A binder for this site on the putative PIN-family toxin of a toxin-antitoxin system from Tepidimonas taiwanensis faces a mixed surface. Leucine and phenylalanine side chains lie among polar groups, charges and exposed loop backbone, and the problem is to cover the greasy parts without stranding the polar ones. Nothing here has been assayed: all structures and all effects on binding are a model's predictions.

Target sequence: MTAGSTAAPRVVFDTNVVLSALLFRAGRLAPLRLAWQTGRIIPVVCRQTVQEVSRVLAYPKFRLTAPEIGVVLAEWLPHAQAHPLPAGANDAQRKGLVCRDPHDQIFLELAFDAHADALVTGDDDLLTLAPAAQAMGCFAILTPAQMIGTMPRRSG

Starting design, an 89-residue minibinder: MSHSGIEMEVSENSVTLSLPEGVSLEDLGLSPEEIVEWAIDRLSARQFVLFANAFYELGERAPDSDKEEILEEFDEAVTDLFFSRFIGR

Here is the predicted structure of the unmutated complex.
């Protein structure tokens, strides 16, 4: 398959990766934001993962108004594919992909249900599952640096 | 603040960093984690985001041969300390 092999990967990002890429615009994760803004990566989201990012941006310590939060989210959400995740989805868990922190299980369930190509995270509790996910033929579990390293950079 | 040799100007919506001519990141005598901790203790969350962005840009232009390693350590410290100290994650 020659033409289909160049399709943009569909990627689930954990909350801290999204926030880091959006907030630290000159940081080491900025290439991920540029990639999704130019269509080289397609972020996959569900209501729960969007709500978590939005909730953190609304923390008073950031002193962001609602319009300012909207500006930040506009750099991410218009480029994402929404994948509704059924309440109580646990197919990844039933296959043995279980995160020690239950609050982070949602990323595994989303990546599994959406047939994502990758889950990108800095969380060791998720990263330890990478061999199991690989053996199952599901999705890759990568650090942000690993994901950036997979992207072609012909002119850079 | 010029204690470490970094010149920093801070306002509500701006942070500007510079190094004196000929000074490398290594010449500062601080580890990347120490630089992040110093900034977190003095800046609001908003100012810290601006500081970190300014530091990434400063580091990309630094003369240090190991600047990529320094910036990776800085980025790790930012990720660990910003989210734990400001976000609680």
């Amino acid at each position: 398959m020659t033409a289909g092999s160049t399709a943009a990967p569909r990627v689930v990002f954990d909350t801290n990766v999204v926030l880091s890429a959006l907030l630290f615009r000159a940081g080491r994760l900025a290439p991920l934001r540029l990639a999704w803004q130019t269509g080289r990566i397609i972020p996959v989201v569900c209501r729960q993962t969007v709500q978590e990012v939005s909730r953190v941006l609304a923390y008073p310590k950031f002193r962001l108004t609602a319009p300012e939060i909207g500006v930040v989210l506009a750099e991410w959400l218009p480029h994402a594919q929404a994948h509704p995740l059924p309440a109580g989805a646990n197919d990844a868990q039933r296959k043995g992909l279980v995160c020690r922190d239950p609050h982070d299980q949602i990323f595994l369930e989303l990546a599994f249900d959406a047939h994502a190509d990758a889950l990108v995270t800095g969380d060791d509790d998720l990263l330890t599952l990478a061999p199991a996910a690989q053996a199952m033929g599901c999705f890759a579990i990568l650090t942000p640096a690993q994901m950036i390293g997979t992207m072609p950079r012909r002119s850079g | 603040m010029s204690h470490s040799g970094i010149e920093m100007e801070v306002s509500e919506n701006s942070v500007t960093l510079s190094l004196p001519e000929g000074v490398s990141l290594e010449d500062l005598g601080l580890s990347p984690e120490e630089i992040v901790e110093w900034a977190i203790d003095r800046l609001s969350a908003r100012q810290f985001v601006l500081f970190a962005n300014a530091f990434y840009e400063l580091g990309e232009r630094a003369p240090d041969s190991d600047k990529e390693e320094i910036l990776e350590e800085f980025d790790e410290a930012v990720t660990d300390l910003f989210f734990s100290r400001f976000i609680g994650r």

The binder meets the target chiefly through its second and third helices and its C-terminal residue.

## Step 1: Position 83

The Phe83 to Asp variant, set against the starting design, is predicted to be a weaker binder. Phe83, on the binder's third helix, rests against the target's Asn16, Leu19 and Ser20. With aspartate, no reliable complex emerges. A short carboxylate probably cannot replace the ring's cover of Leu19 and is costly to remove from water.

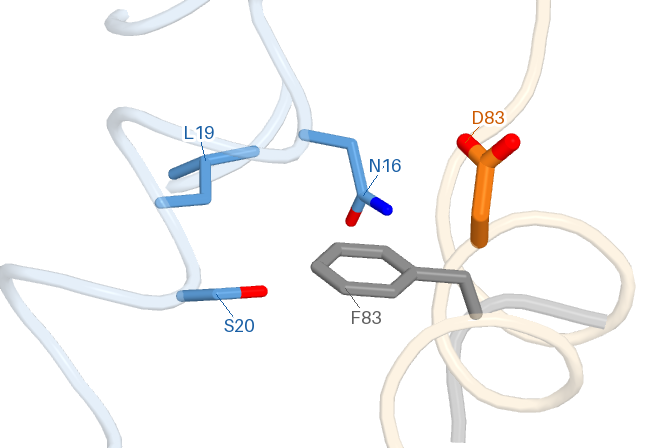
Phe83 to Asp beside the target's Asn16, Leu19 and Ser20, with the old side chain gray, the new one orange and target residues blue. The close-ups each come from a single predicted structure, whose polar contacts are dashed; some don't hold up in repeat predictions, and the text doesn't count them.

## Step 2: Position 82

The neighboring residue is changed, Phe82 to Leu, and the predicted outcome is a steep decline in binding. The binder's ring touches the target's Leu23, Phe24 and Phe62, whereas the leucine variant cannot be placed with confidence. Leucine is also hydrophobic, so the size and flat face of phenylalanine seem to matter.

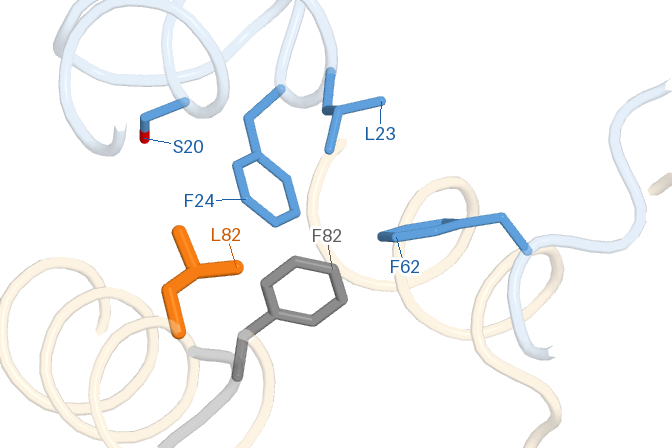
Phe82 to Leu, laid onto the earlier design's pose, with the target's Ser20, Leu23, Phe24 and Phe62.

## Step 3: Positions 48 and 53

With Phe48 to Val and Asn53 to Ile, both on the second helix, modelled binding is greatly diminished. The binder's Phe48 lies against the target's Phe24, while its Asn53 hydrogen-bonds to the target backbone at Leu23, Arg25 and Ala26. The variant has no dependable pose. Valine offers less surface and isoleucine's side chain cannot form hydrogen bonds, but their shares of the loss cannot be separated.

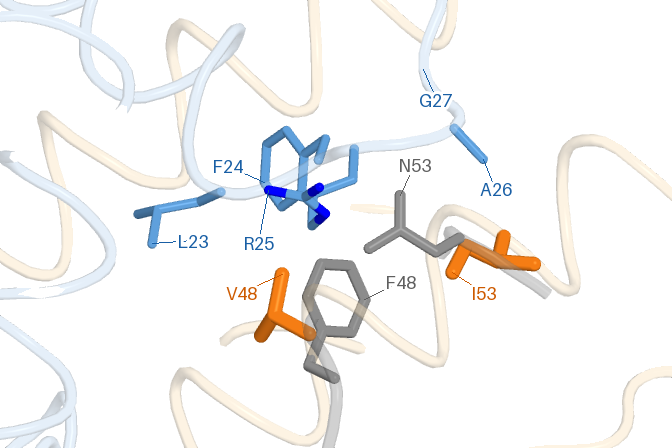
Asn53 to Ile and Phe48 to Val beside the target's stretch from Leu23 to Gly27.

## Step 4: Positions 52 and 89

For Ala52 to Val together with Arg89 to Thr, affinity is estimated to be lower than that of the best design so far. Valine keeps alanine's contact with the target's Phe24, although the binder's Phe48 loses its own. At the C-terminus, threonine retains a hydrogen bond to the target's Asn16 but gives up arginine's packing and its salt bridge to the target's Glu52. Crowding at Phe24, the missing charge, or both could be responsible.

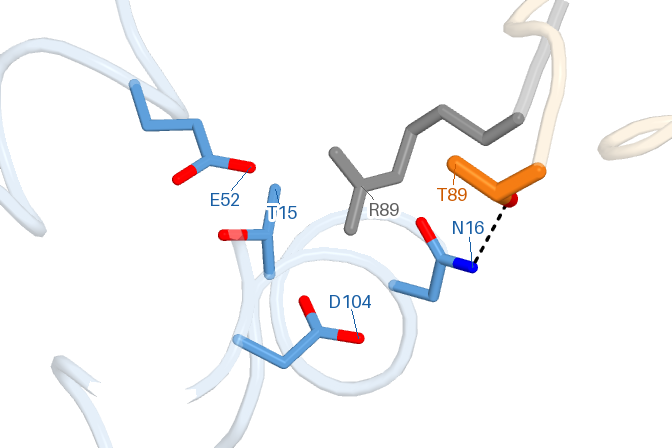
Arg89 to Thr with the target's Thr15, Asn16, Glu52 and Asp104.

## Step 5: Position 53

Relative to the best design so far, Asn53 to Tyr sharply weakens the predicted association. No trustworthy pose remains, and this time the asparagine is the only residue changed. Its compact amide can both donate and accept hydrogen bonds close to the target's backbone, a role that neither a bulky phenol nor the earlier isoleucine seems able to fill.

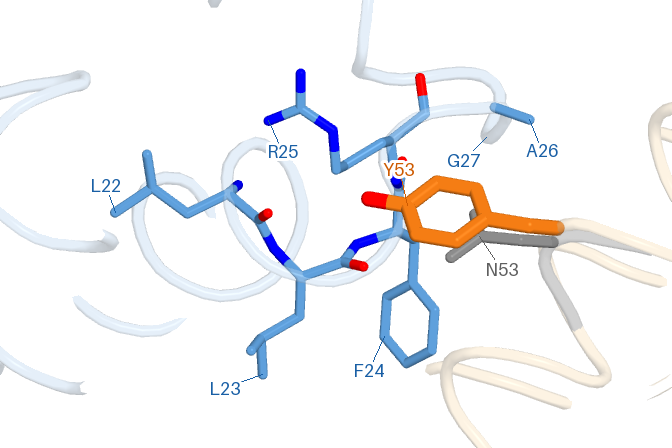
Asn53 to Tyr, laid onto the earlier design's pose, with target residues Leu22 through Gly27.

## Step 6: Position 71

Leu71 to Asp is evaluated next, and this binder is expected to bind more weakly than the best design so far. Leu71, on the third helix, only grazes the target's Arg28, yet the variant's placement becomes uncertain. So faint a contact does not explain the result. Leucine may instead steady the binder's own helices, which aspartate, a poor helix former, would do less well.

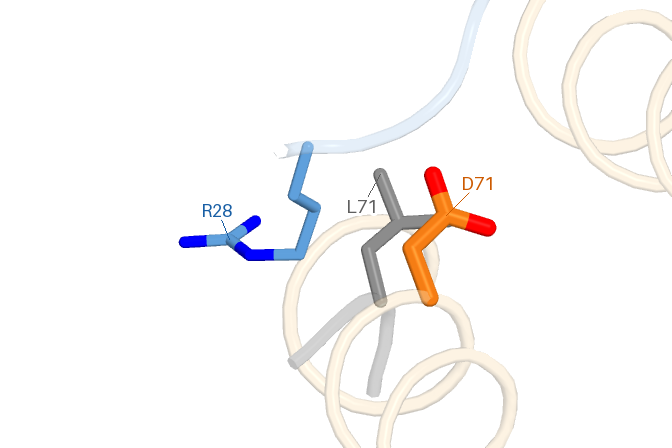
Leu71 to Asp near the target's Arg28.

## Step 7: Position 49

The Val49 to Met variant, set against the best design so far, is a weaker binder in the model. From the second helix, methionine touches the target's Leu23 and Phe24 just as valine does, while the binder's Arg89 loses its hydrogen bond to the target's Asn16. The longer, flexible chain finds no new partner and may shift the binder slightly.

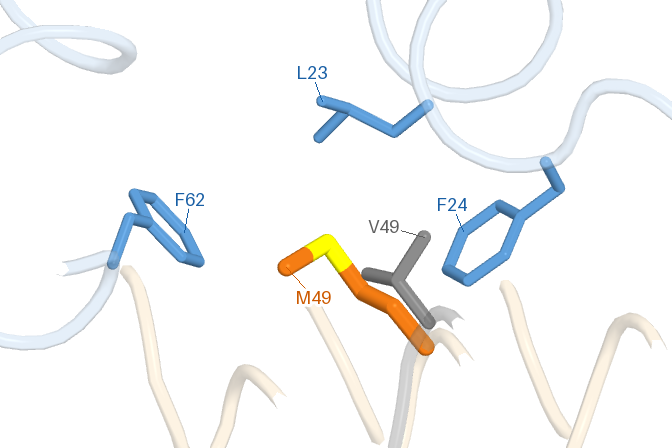
Val49 to Met with the target's Leu23, Phe24 and Phe62.

## Step 8: Position 87

The end of the third helix is altered, Ile87 to Phe, with essentially no change in computed binding. Both side chains lie against the target's Val56, Tyr59 and Phe62, though the binder's Phe82 now loses touch with the target's Leu23. The patch appears to accept either hydrophobic shape, and the mutation is not kept.

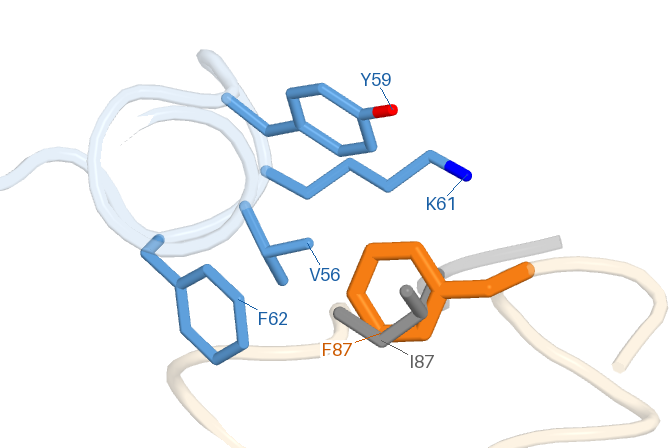
Ile87 to Phe with the target's Val56, Tyr59, Lys61 and Phe62.

## Step 9: Position 79

With Thr79 to Gln, predicted binding is greatly enhanced. Threonine, on the third helix, has no lasting contact with the target, but glutamine forms a hydrogen bond to the target's Ser20. Its extra length evidently brings an amide within reach of a polar partner beside the hydrophobic patch. Gln79 is carried forward in the new best design so far.

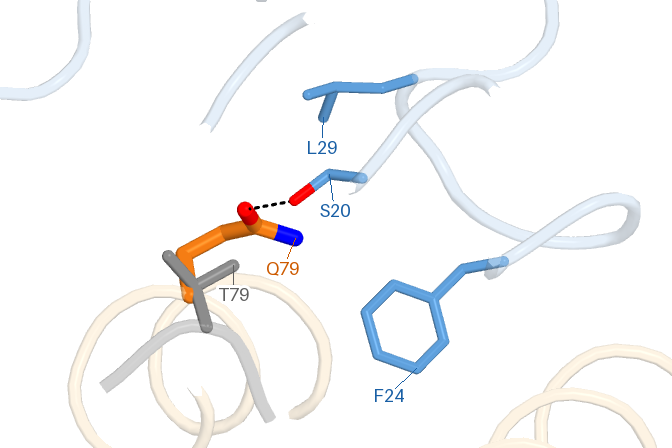
Thr79 to Gln with the target's Ser20, Phe24 and Leu29.

## Step 10: Positions 71 and 83

The affinity of the variant combining Leu71 to Gln and Phe83 to Ser is estimated to be far lower than that of the best design so far. Gln71 makes no persistent contact, and Ser83 merely brushes the target's Asn16. The binder's Ile87 moves against the target's Asn16 and Leu19, and its Asp75 gains a hydrogen bond to the backbone of the target's Arg28. However, the binder's Asn53 loses its bond to the target's Ala26, and its Glu68 loses a salt bridge to Arg28. The interface seems to slip when both hydrophobic residues go, though neither mutation can be blamed alone.

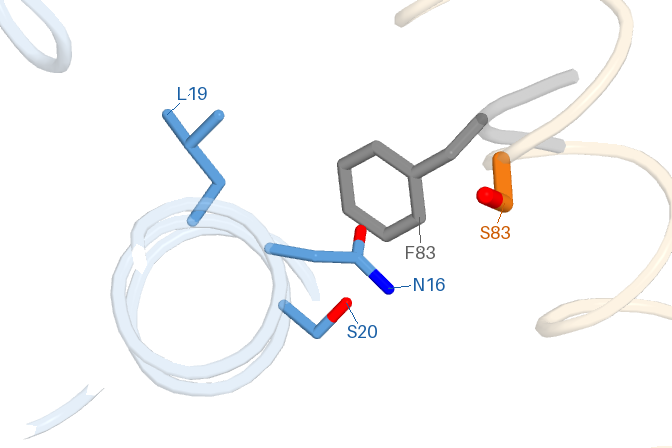
Phe83 to Ser with the target's Asn16, Leu19 and Ser20.

## Step 11: Position 13

Relative to the best design so far, Asn13 to Asp leaves the modelled association about the same. Neither side chain engages the target from this binder loop, so the added charge presumably faces water. The mutation is not retained.

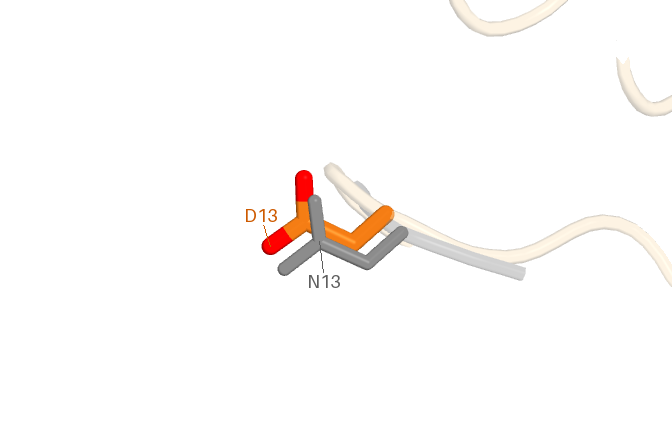
Asn13 to Asp, with no target residue close enough to be drawn.

## Step 12: Position 71

Leu71 to Asp is evaluated again, now alongside Gln79, and is predicted to bind much more weakly than the best design so far. Aspartate, like leucine, only skims the target's Arg28 and forms no salt bridge. The losses appear on the binder's second helix: Asn53 and Glu57 give up, respectively, a hydrogen bond and packing with the target's Ala26, and Tyr56 leaves the target's Phe24. An indirect, structural role for leucine would fit all the substitutions tried here.

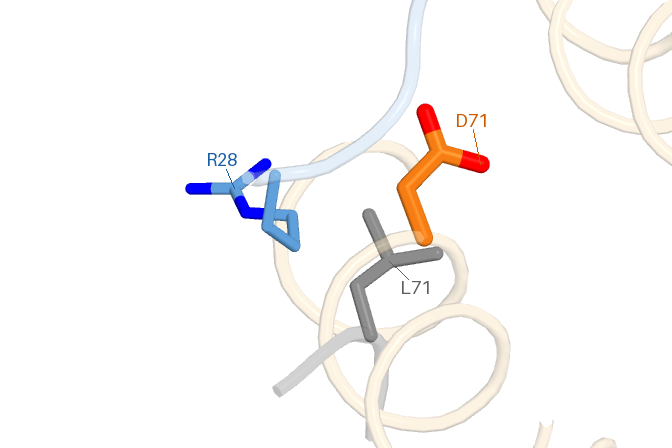
Leu71 to Asp beside the target's Arg28.

## Step 13: Position 2

The Ser2 to Glu variant, set against the best design so far, is computed to be a roughly equivalent binder. This position on the first strand has no sustained target contact with either residue. The binder's Glu57 slips off the target's Ala26 at little apparent cost, and serine stays.

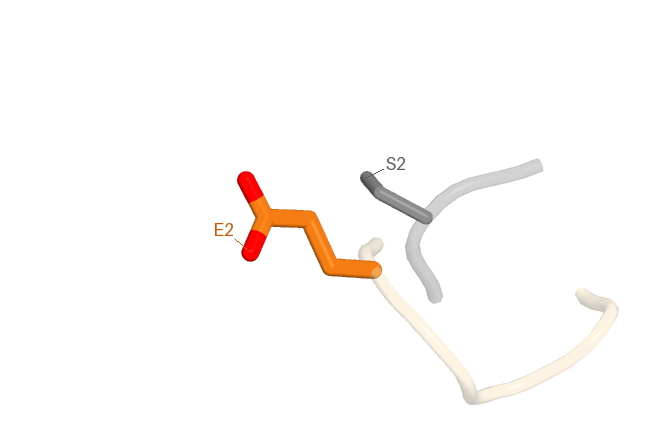
Ser2 to Glu, with the old binder laid onto the new pose and no target residue near enough to be drawn.

## Step 14: Position 83

A hydroxyl is added, Phe83 to Tyr, and the predicted outcome is a decline in binding. Tyrosine keeps the contact with the target's Asn16 but not with Leu19, and the binder's Ile87 pulls away from the target's Tyr59 and Phe62. Together with the aspartate and serine variants, this suggests that the spot prefers a large, wholly nonpolar side chain.

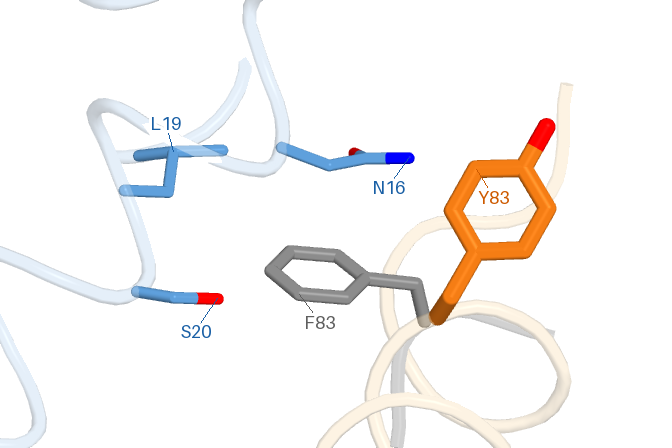
Phe83 to Tyr with the target's Asn16, Leu19 and Ser20.

## Step 15: Positions 49 and 86

With Val49 to Ile and Phe86 to Leu, modelled binding is enhanced. Isoleucine keeps the contacts with the target's Leu23 and Phe24 and extends to Phe62, which the binder's Ala45 no longer touches. Leu86, on the third helix, loses the ring's packing against the target's Lys61 but preserves the backbone hydrogen bond to it. Unlike methionine, isoleucine adds bulk while keeping valine's branching, which may help, but the gain belongs to the pair. Both mutations are kept.

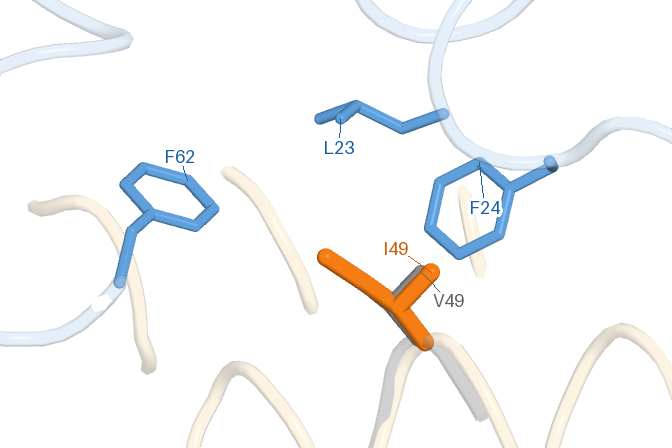
Val49 to Ile with the target's Leu23, Phe24 and Phe62.

## What the site asks of a binder

The best design overall carries Val49 to Ile, Thr79 to Gln and Phe86 to Leu. It has a confidently modelled interface and is predicted to bind far better than the start.

Final design: MSHSGIEMEVSENSVTLSLPEGVSLEDLGLSPEEIVEWAIDRLSARQFILFANAFYELGERAPDSDKEEILEEFDEAVQDLFFSRLIGR

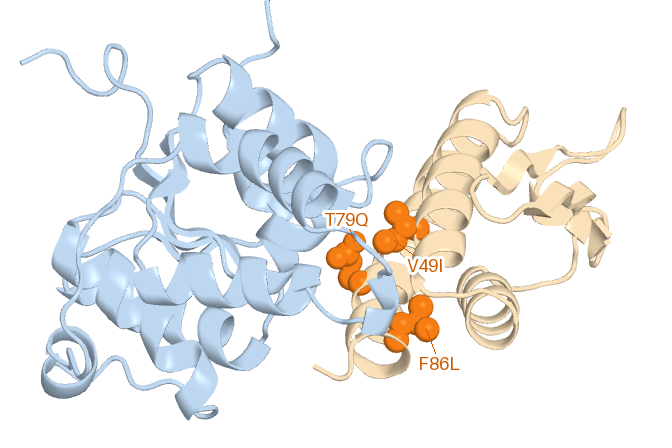
The final complex, with the target pale blue, the binder pale orange and side chains that differ from the start as orange spheres.

The predictions favor close hydrophobic cover of the target's Leu19, Leu23, Phe24 and Phe62. On the binder, that means phenylalanine at 82 and 83, a branched aliphatic residue at 49, and isoleucine or phenylalanine at 87. Around this core they favor polar groups of the right reach: Asn53 for the target's backbone and Gln79 for its Ser20. The binder's Phe48, Ala52 and Arg89, the last paired with the target's Glu52, are reasonable to keep, although they were changed only in combination.

The predictions argue against shrinking the ring at 82, putting polar groups at 83, replacing the amide at 53 with bulk, using methionine at 49, or exchanging Leu71 for aspartate despite the nearby target arginine. Negative charge added away from the interface, at 2 or 13, brings no expected gain.